Designing a nanobody against a DUF1934 protein

The target is a DUF1934 domain-containing protein from Bacillaceae. Its binding site is built largely from strands rich in hydrophobic side chains, with charged and aromatic residues contributed by loops.

Target sequence: MAQPLKKSVHVRLKSTICHPNVEKETFDIETTGELTLKGNQSYLVYEEVQDEKIVRTTVKLGGKSALILRSGGVKMRLPFESGELQTGSYDTDYGTLMITTNTTHLHFEDGYFHVEYELLINDEVAGTYTLELIYTEAD

Starting nanobody sequence: QLQLVESGGGLVQAGGSLRLSCTASGSSIAMGWFRQGPGKEREFVAVIFSRSGSTYYVDSVKGRFTISRDNAKNTLYLQMNSLKSEDTAVYYCAALGRAYPLKTYWGKGTRVTVSS

A model of the two together, with the target as the first chain:
Amino acid sequence: MAQPLKKSVHVRLKSTICHPNVEKETFDIETTGELTLKGNQSYLVYEEVQDEKIVRTTVKLGGKSALILRSGGVKMRLPFESGELQTGSYDTDYGTLMITTNTTHLHFEDGYFHVEYELLINDEVAGTYTLELIYTEAD
Amino acid sequence: QLQLVESGGGLVQAGGSLRLSCTASGSSIAMGWFRQGPGKEREFVAVIFSRSGSTYYVDSVKGRFTISRDNAKNTLYLQMNSLKSEDTAVYYCAALGRAYPLKTYWGKGTRVTVSS
Repeated sequence: MAQPLKKSVHVRLKSTICHPNVEKETFDIETTGELTLKGNQSYLVYEEVQDEKIVRTTVKLGGKSALILRSGGVKMRLPFESGELQTGSYDTDYGTLMITTNTTHLHFEDGYFHVEYELLINDEVAGTYTLELIYTEAD
Repeated sequence: QLQLVESGGGLVQAGGSLRLSCTASGSSIAMGWFRQGPGKEREFVAVIFSRSGSTYYVDSVKGRFTISRDNAKNTLYLQMNSLKSEDTAVYYCAALGRAYPLKTYWGKGTRVTVSS
């Protein structure tokens, strides 16, 4: 089988949330990361600084599913599968909370990931989200 | 970004009461209180979840402290009764945000001193 191929990439992440009271917020960052290609799986890893802490994010893409893992200043497991509820976790200062994603659209191709989902945290509706990742080979 | 401003701290005699307030600039999944006593690590005190209204407390304050929220004012309260010297601490408001990347937001704290 093919060996893992690693590349440096520029990463743009944009996430938009509609709150239950129709308030809209957008999170938009640019950073650098590393892309690992192994078989039909893509692993994107990048870091960001949040509140003076490093947060490492790993995005696993393959098949009909995706997984976002965040660690360091945040600890979270955020799984996606179109047409099927997925259960993850969110470690908070109030304890580990169960999260549920209801994925309504999931698409990825070379250099692009797009997911639309509803998020529940301990059965509380957090909102409806659109998340896009664009990652391109760095010079 | 979600901003949190605490108020209501002060000096009180043991057995007395205080009410802390925390005003938030926006909505959250949950809001609560932590405290840090002299020479101690910060510890959980109480939390209220926004939609369900479910509350949870550390054992040492059960029956003495009550957490509540006024949704119209986006304000969190902690009613502290039967205060003990062990309750002396800086009390921090904390909220779980809704927007990605999902994180906890912290206030700057309000000092409570319980004299014997």

Numbering is sequential along each chain and follows no antibody scheme. All structures and binding changes described here are computational predictions, not experimental observations.

At the start, binder residues 96 to 104 lie across the site, while binder F34, F44 and V47 gather around target Y94. Each round makes substitutions in the working design, meaning the best nanobody so far.

Round 1 tries Y100D, which is predicted to destabilize the complex greatly. The tyrosine rests against target L13, S15, F27 and L131, whereas the aspartate variant cannot be placed reliably. A short, charged side chain probably pays to shed its water in this oily patch and gains little in return.

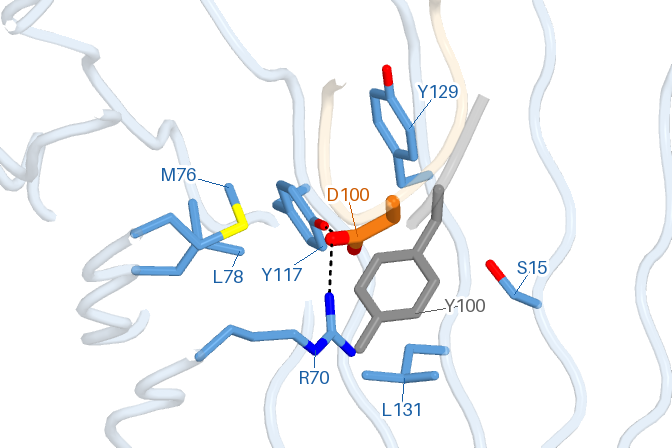
Y100D near target S15, M76, L78 and L131, with the old side chain gray, the new one orange and target residues blue. Here and below, any dashes link polar atoms that lie close in one sampled model; some don't hold up in repeat predictions, and the text doesn't count them.

Round 2 combines A94M, Y100V and P101Y, and is inferior by the score. Binder position 94 loses its backbone hydrogen bond to target Y94, and valine reaches only target L13 and F27. The tyrosine replacing proline hydrogen-bonds to target Y46 and meets target I68, M76 and L78, but the binder shifts. New contacts need not make up for disturbed ones.

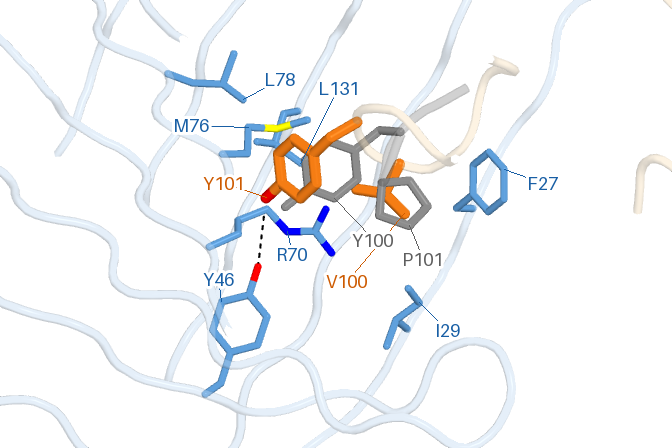
P101Y and Y100V among target F27, Y46, R70, M76 and L131.

In round 3, S52R, L102P and T104I together are far inferior by the score. The original residues hydrogen-bond to target E124, Y90 and D93, respectively, and the variant has no dependable pose. Proline lacks a backbone amide hydrogen, which could cost the bond to target Y90, but its effect is not isolated.

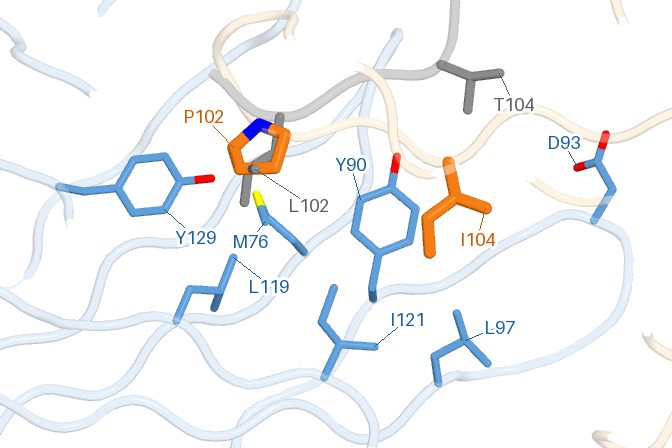
L102P and T104I beside target M76, Y90, D93 and I121.

Round 4 pairs F49W with K103R and is predicted to stabilize the complex. Tryptophan stays against target L97, though contact with target E124 lapses, and arginine preserves the salt bridge to target D51 and the backbone bond to target Y90. Both substitutions enlarge a side chain while keeping its character, but the contacts do not clearly explain the gain. This becomes the working design.

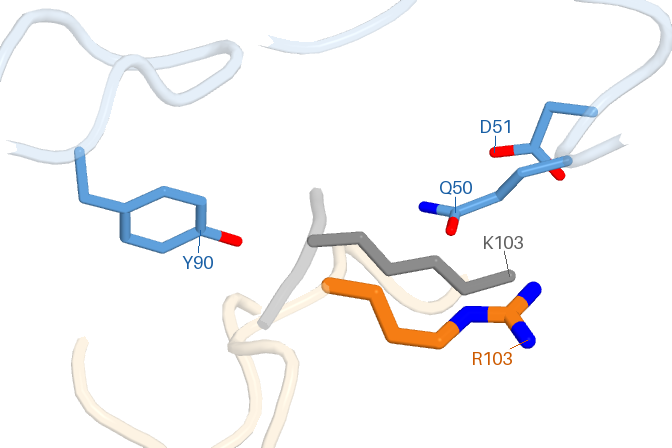
K103R with target Q50, D51 and Y90.

Round 5 introduces M31D and R98Y, and a large destabilization is predicted. Binder R98 hydrogen-bonds to target A126 and Y129, while binder M31 only grazes target Y94. No trustworthy pose emerges after the change. If the methionine faces into the nanobody, a charge there might disturb the fold.

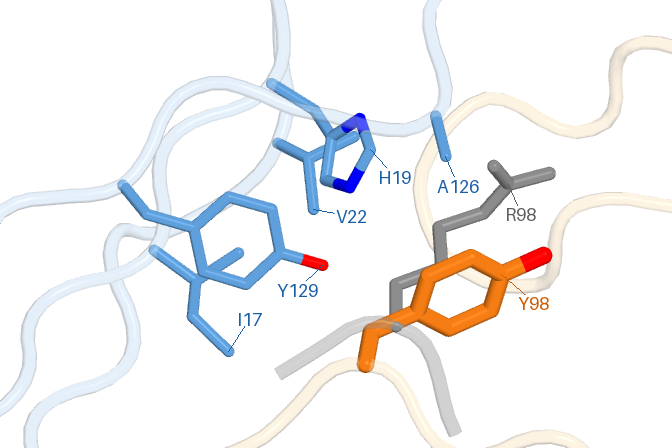
R98Y near target I17, H19, A126 and Y129.

With A30L and T104D, round 6 is about level by the score, so the working design stands. Leucine makes fuller contact with target Y94 than alanine does, while aspartate loses threonine's hydrogen bond to target D93, itself an acid. A gain and a loss may cancel, or both may matter little.

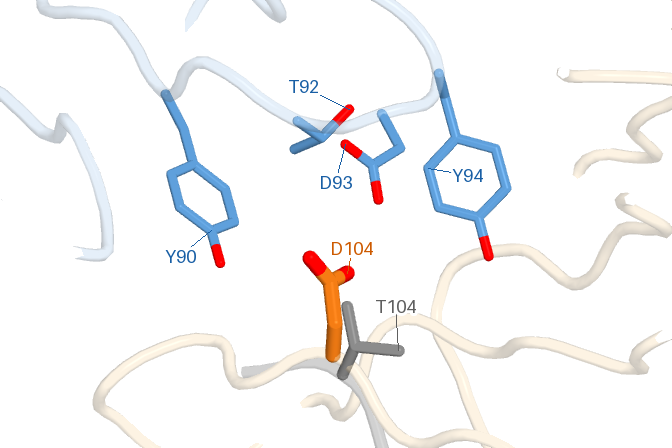
T104D beside target Y90, T92, D93 and Y94.

Round 7 makes W49F, R51G and R98Y, a set predicted to destabilize the complex. Phenylalanine still meets target L97, but glycine gives up most of the contact with target E124. Tyrosine lies against target I17, H19 and A126 without arginine's hydrogen bond to the A126 backbone. Any of these changes could contribute.

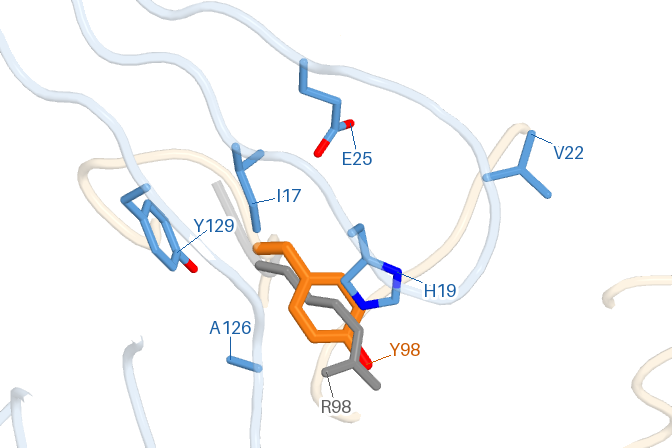
R98Y among target I17, H19, V22, E25 and A126.

G32V, Y100L and L102W, in round 8, are far inferior by the score. Valine loses glycine's backbone bond to target Y94, and leucine at 100 no longer reaches target L78 or L131. The binder shifts, with tryptophan sitting by target I68 and R70 instead of Y90 and L119. The side chains are hydrophobic, so the trouble probably lies in their shapes.

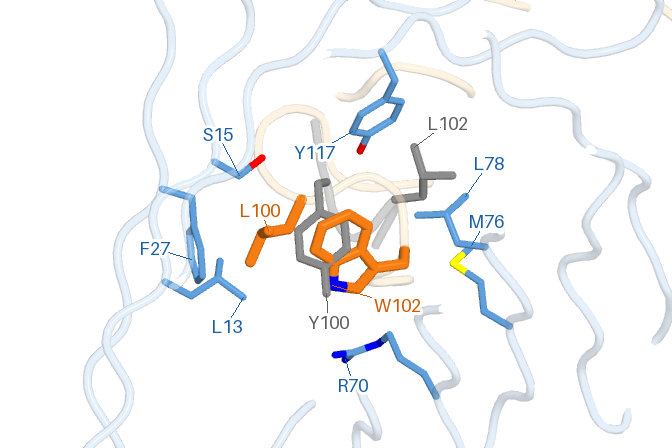
Y100L and L102W with target L13, F27, R70 and M76.

Round 9 brings A30L, S54R and T104F, and is superior by the score. Arginine forms a salt bridge to target E124 where serine had no lasting contact. Phenylalanine exchanges the hydrogen bond to target D93 for packing against target T92, and leucine finds no steady partner. The new charge pair and ring plausibly outweigh lost backbone bonds to target Y94, though neither is tested alone. All three substitutions join the working design.

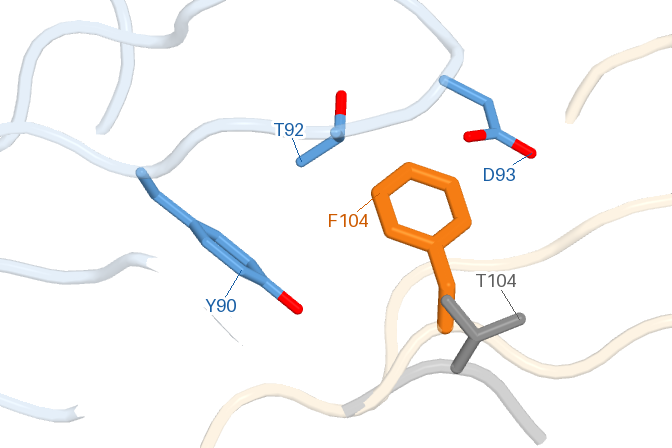
T104F beside target Y90, T92 and D93.

Round 10 applies W49F, R98Y and R103K, which are predicted to destabilize the complex. The smaller ring at 49 keeps target E124 but loses target I121 and N122. Lysine retains the salt bridge to target D51 without arginine's contact with target Q50. Tyrosine touches more of the target, including H19 and V22, yet the combination does not benefit.

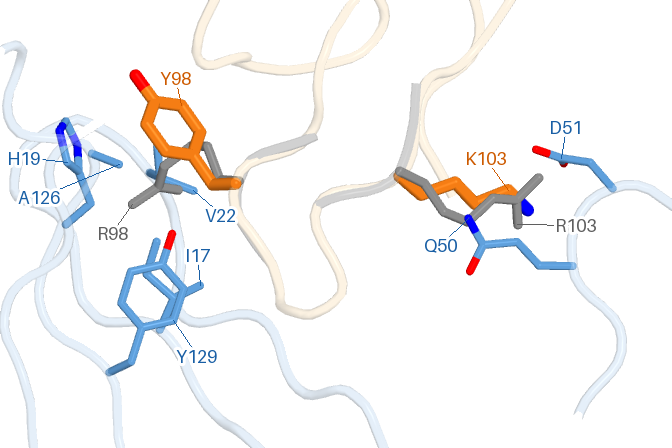
R98Y and R103K near target H19, V22, Q50 and D51.

In round 11, the design carrying I29F and L102W is inferior by the score. Phenylalanine keeps isoleucine's partners, target I121 and A126. Tryptophan gains target L78 and a hydrogen bond to target Y129, but stops packing against target Y90. The contacts leave the decline largely unexplained, although leucine may simply fit this space better.

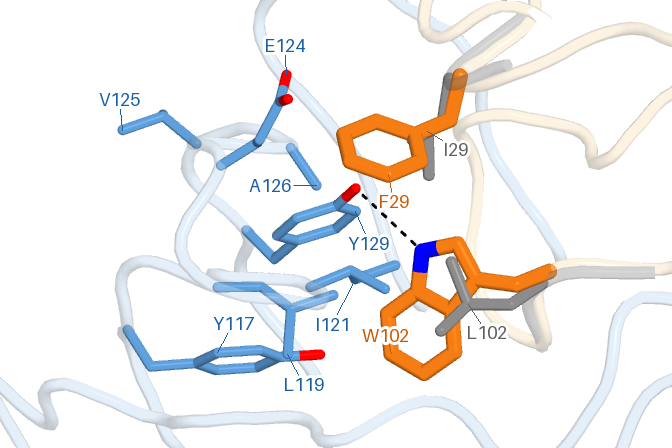
L102W and I29F with target L119, I121, A126 and Y129.

Round 12 tests R98K and R103Q, and the pair is predicted to destabilize the complex. Lysine reproduces arginine's contacts with target I17 and Y129. Glutamine remains against target Q50 but, being neutral, cannot form the salt bridge to target D51, which makes that loss the likelier cause.

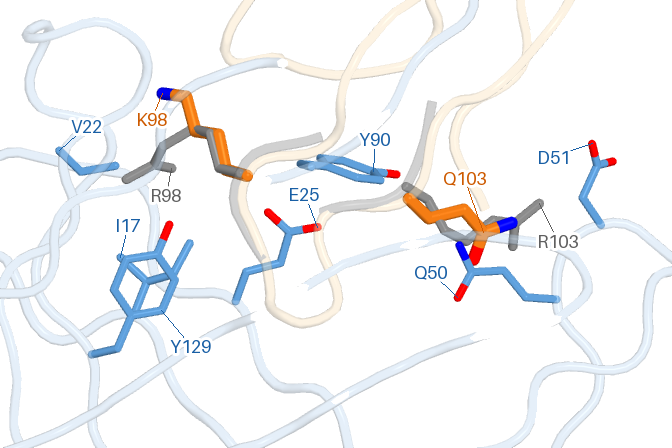
R98K and R103Q near target I17, Q50, D51 and Y129.

R103Y and F104Y make round 13 far inferior by the score. Tyrosine at 103 picks up target F27 and E48 but forfeits the salt bridge to target D51. At 104, packing against target T92 gives way to a hydrogen bond with target Y94. Binder R54 also parts from target E124, so the new contacts seem poor replacements for the charge pairs.

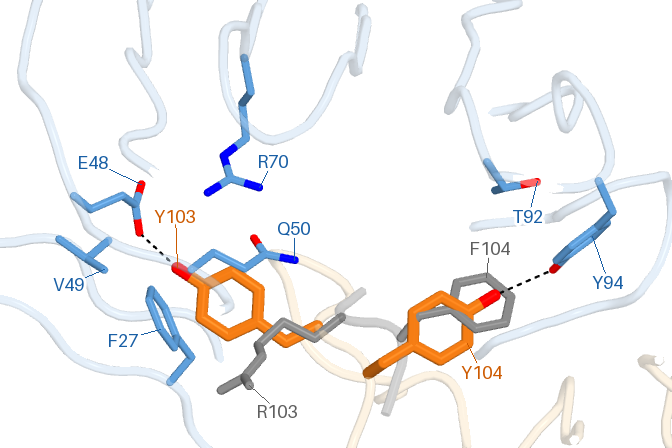
R103Y and F104Y among target F27, E48, Q50, T92 and Y94.

Round 14 makes a single substitution, R51E, which is predicted to stabilize the complex. Both side chains touch target V125, but glutamate adds a hydrogen bond to target H19, and binder S27 now meets target V22. A carboxylate is a good acceptor for a histidine ring, which may explain why it is favored even near acidic target E124. The working design takes on R51E.

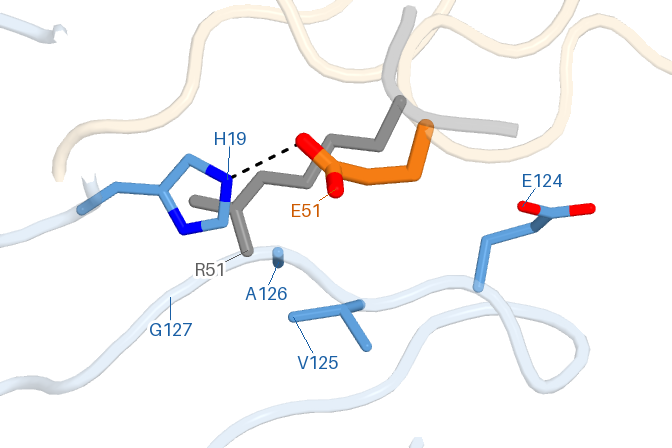
R51E beside target H19, E124 and V125.

Round 15 tries A99F alone, and it is inferior by the score. Alanine touches target E25, and phenylalanine extends to target I17 and F27 as well. The added contacts do not explain the result, though a bulky ring might strain the binder loop or screen the glutamate from water.

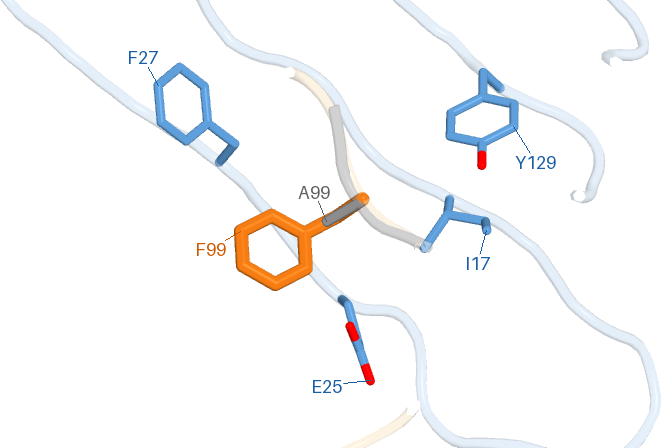
A99F with target I17, E25, F27 and Y129.

In round 16, L102A and R103L are predicted to destabilize the complex severely. Alanine keeps the backbone bond to target Y90 but surrenders leucine's packing against target M76, Y90, L119 and I121. Leucine at 103 touches target Q50 and V74 and cannot pair with target D51. Losing a hydrophobic anchor and a salt bridge together probably accounts for the drop.

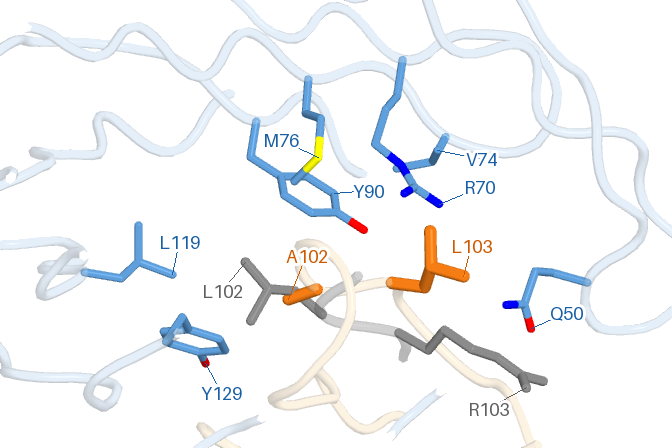
L102A and R103L near target Q50, V74, M76, Y90 and L119.

The best design overall is the one from round 14, which is far superior to the start by the score and has a confidently predicted interface. It carries A30L, F49W, R51E, S54R, K103R and T104F.

Final nanobody sequence: QLQLVESGGGLVQAGGSLRLSCTASGSSILMGWFRQGPGKEREFVAVIWSESGRTYYVDSVKGRFTISRDNAKNTLYLQMNSLKSEDTAVYYCAALGRAYPLRFYWGKGTRVTVSS

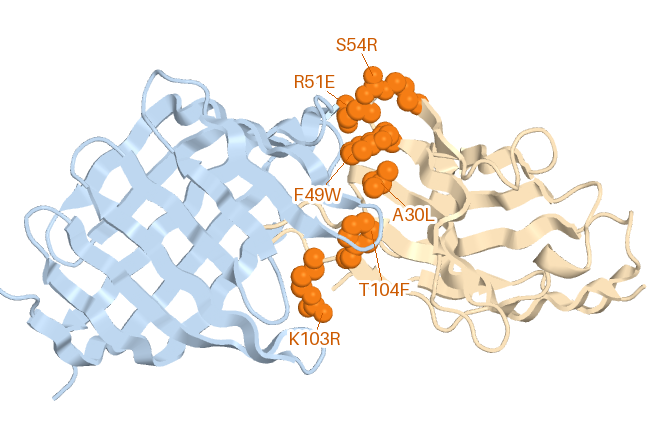
The whole final complex, with the target pale blue, the binder pale orange and side chains that differ from the start as orange spheres.

Against this target, the predictions favor a binder loop with well-fitted hydrophobic anchors: tyrosine at 100 against target L13, F27, L78 and L131, and leucine at 102 against target M76, Y90, L119 and I121. Around these they favor a small alanine at 99 and arginine at 103 opposite target D51. Binder R98 and P101 are also retained, although their replacements appear only alongside other substitutions.

Farther out, the favored binder has tryptophan at 49 near target I121, glutamate at 51 for target H19 and phenylalanine at 104 against target T92, while its F34, F44, V47 and W106 surround target D93 and Y94. Support for binder L30 and R54 is weaker, since neither is isolated and the R54 salt bridge is absent from the final model. The predictions disfavor aspartate at 100, an aromatic ring at 99, and combinations that shrink 100, resize 102 or remove the positive charge at 103, even when new contacts appear.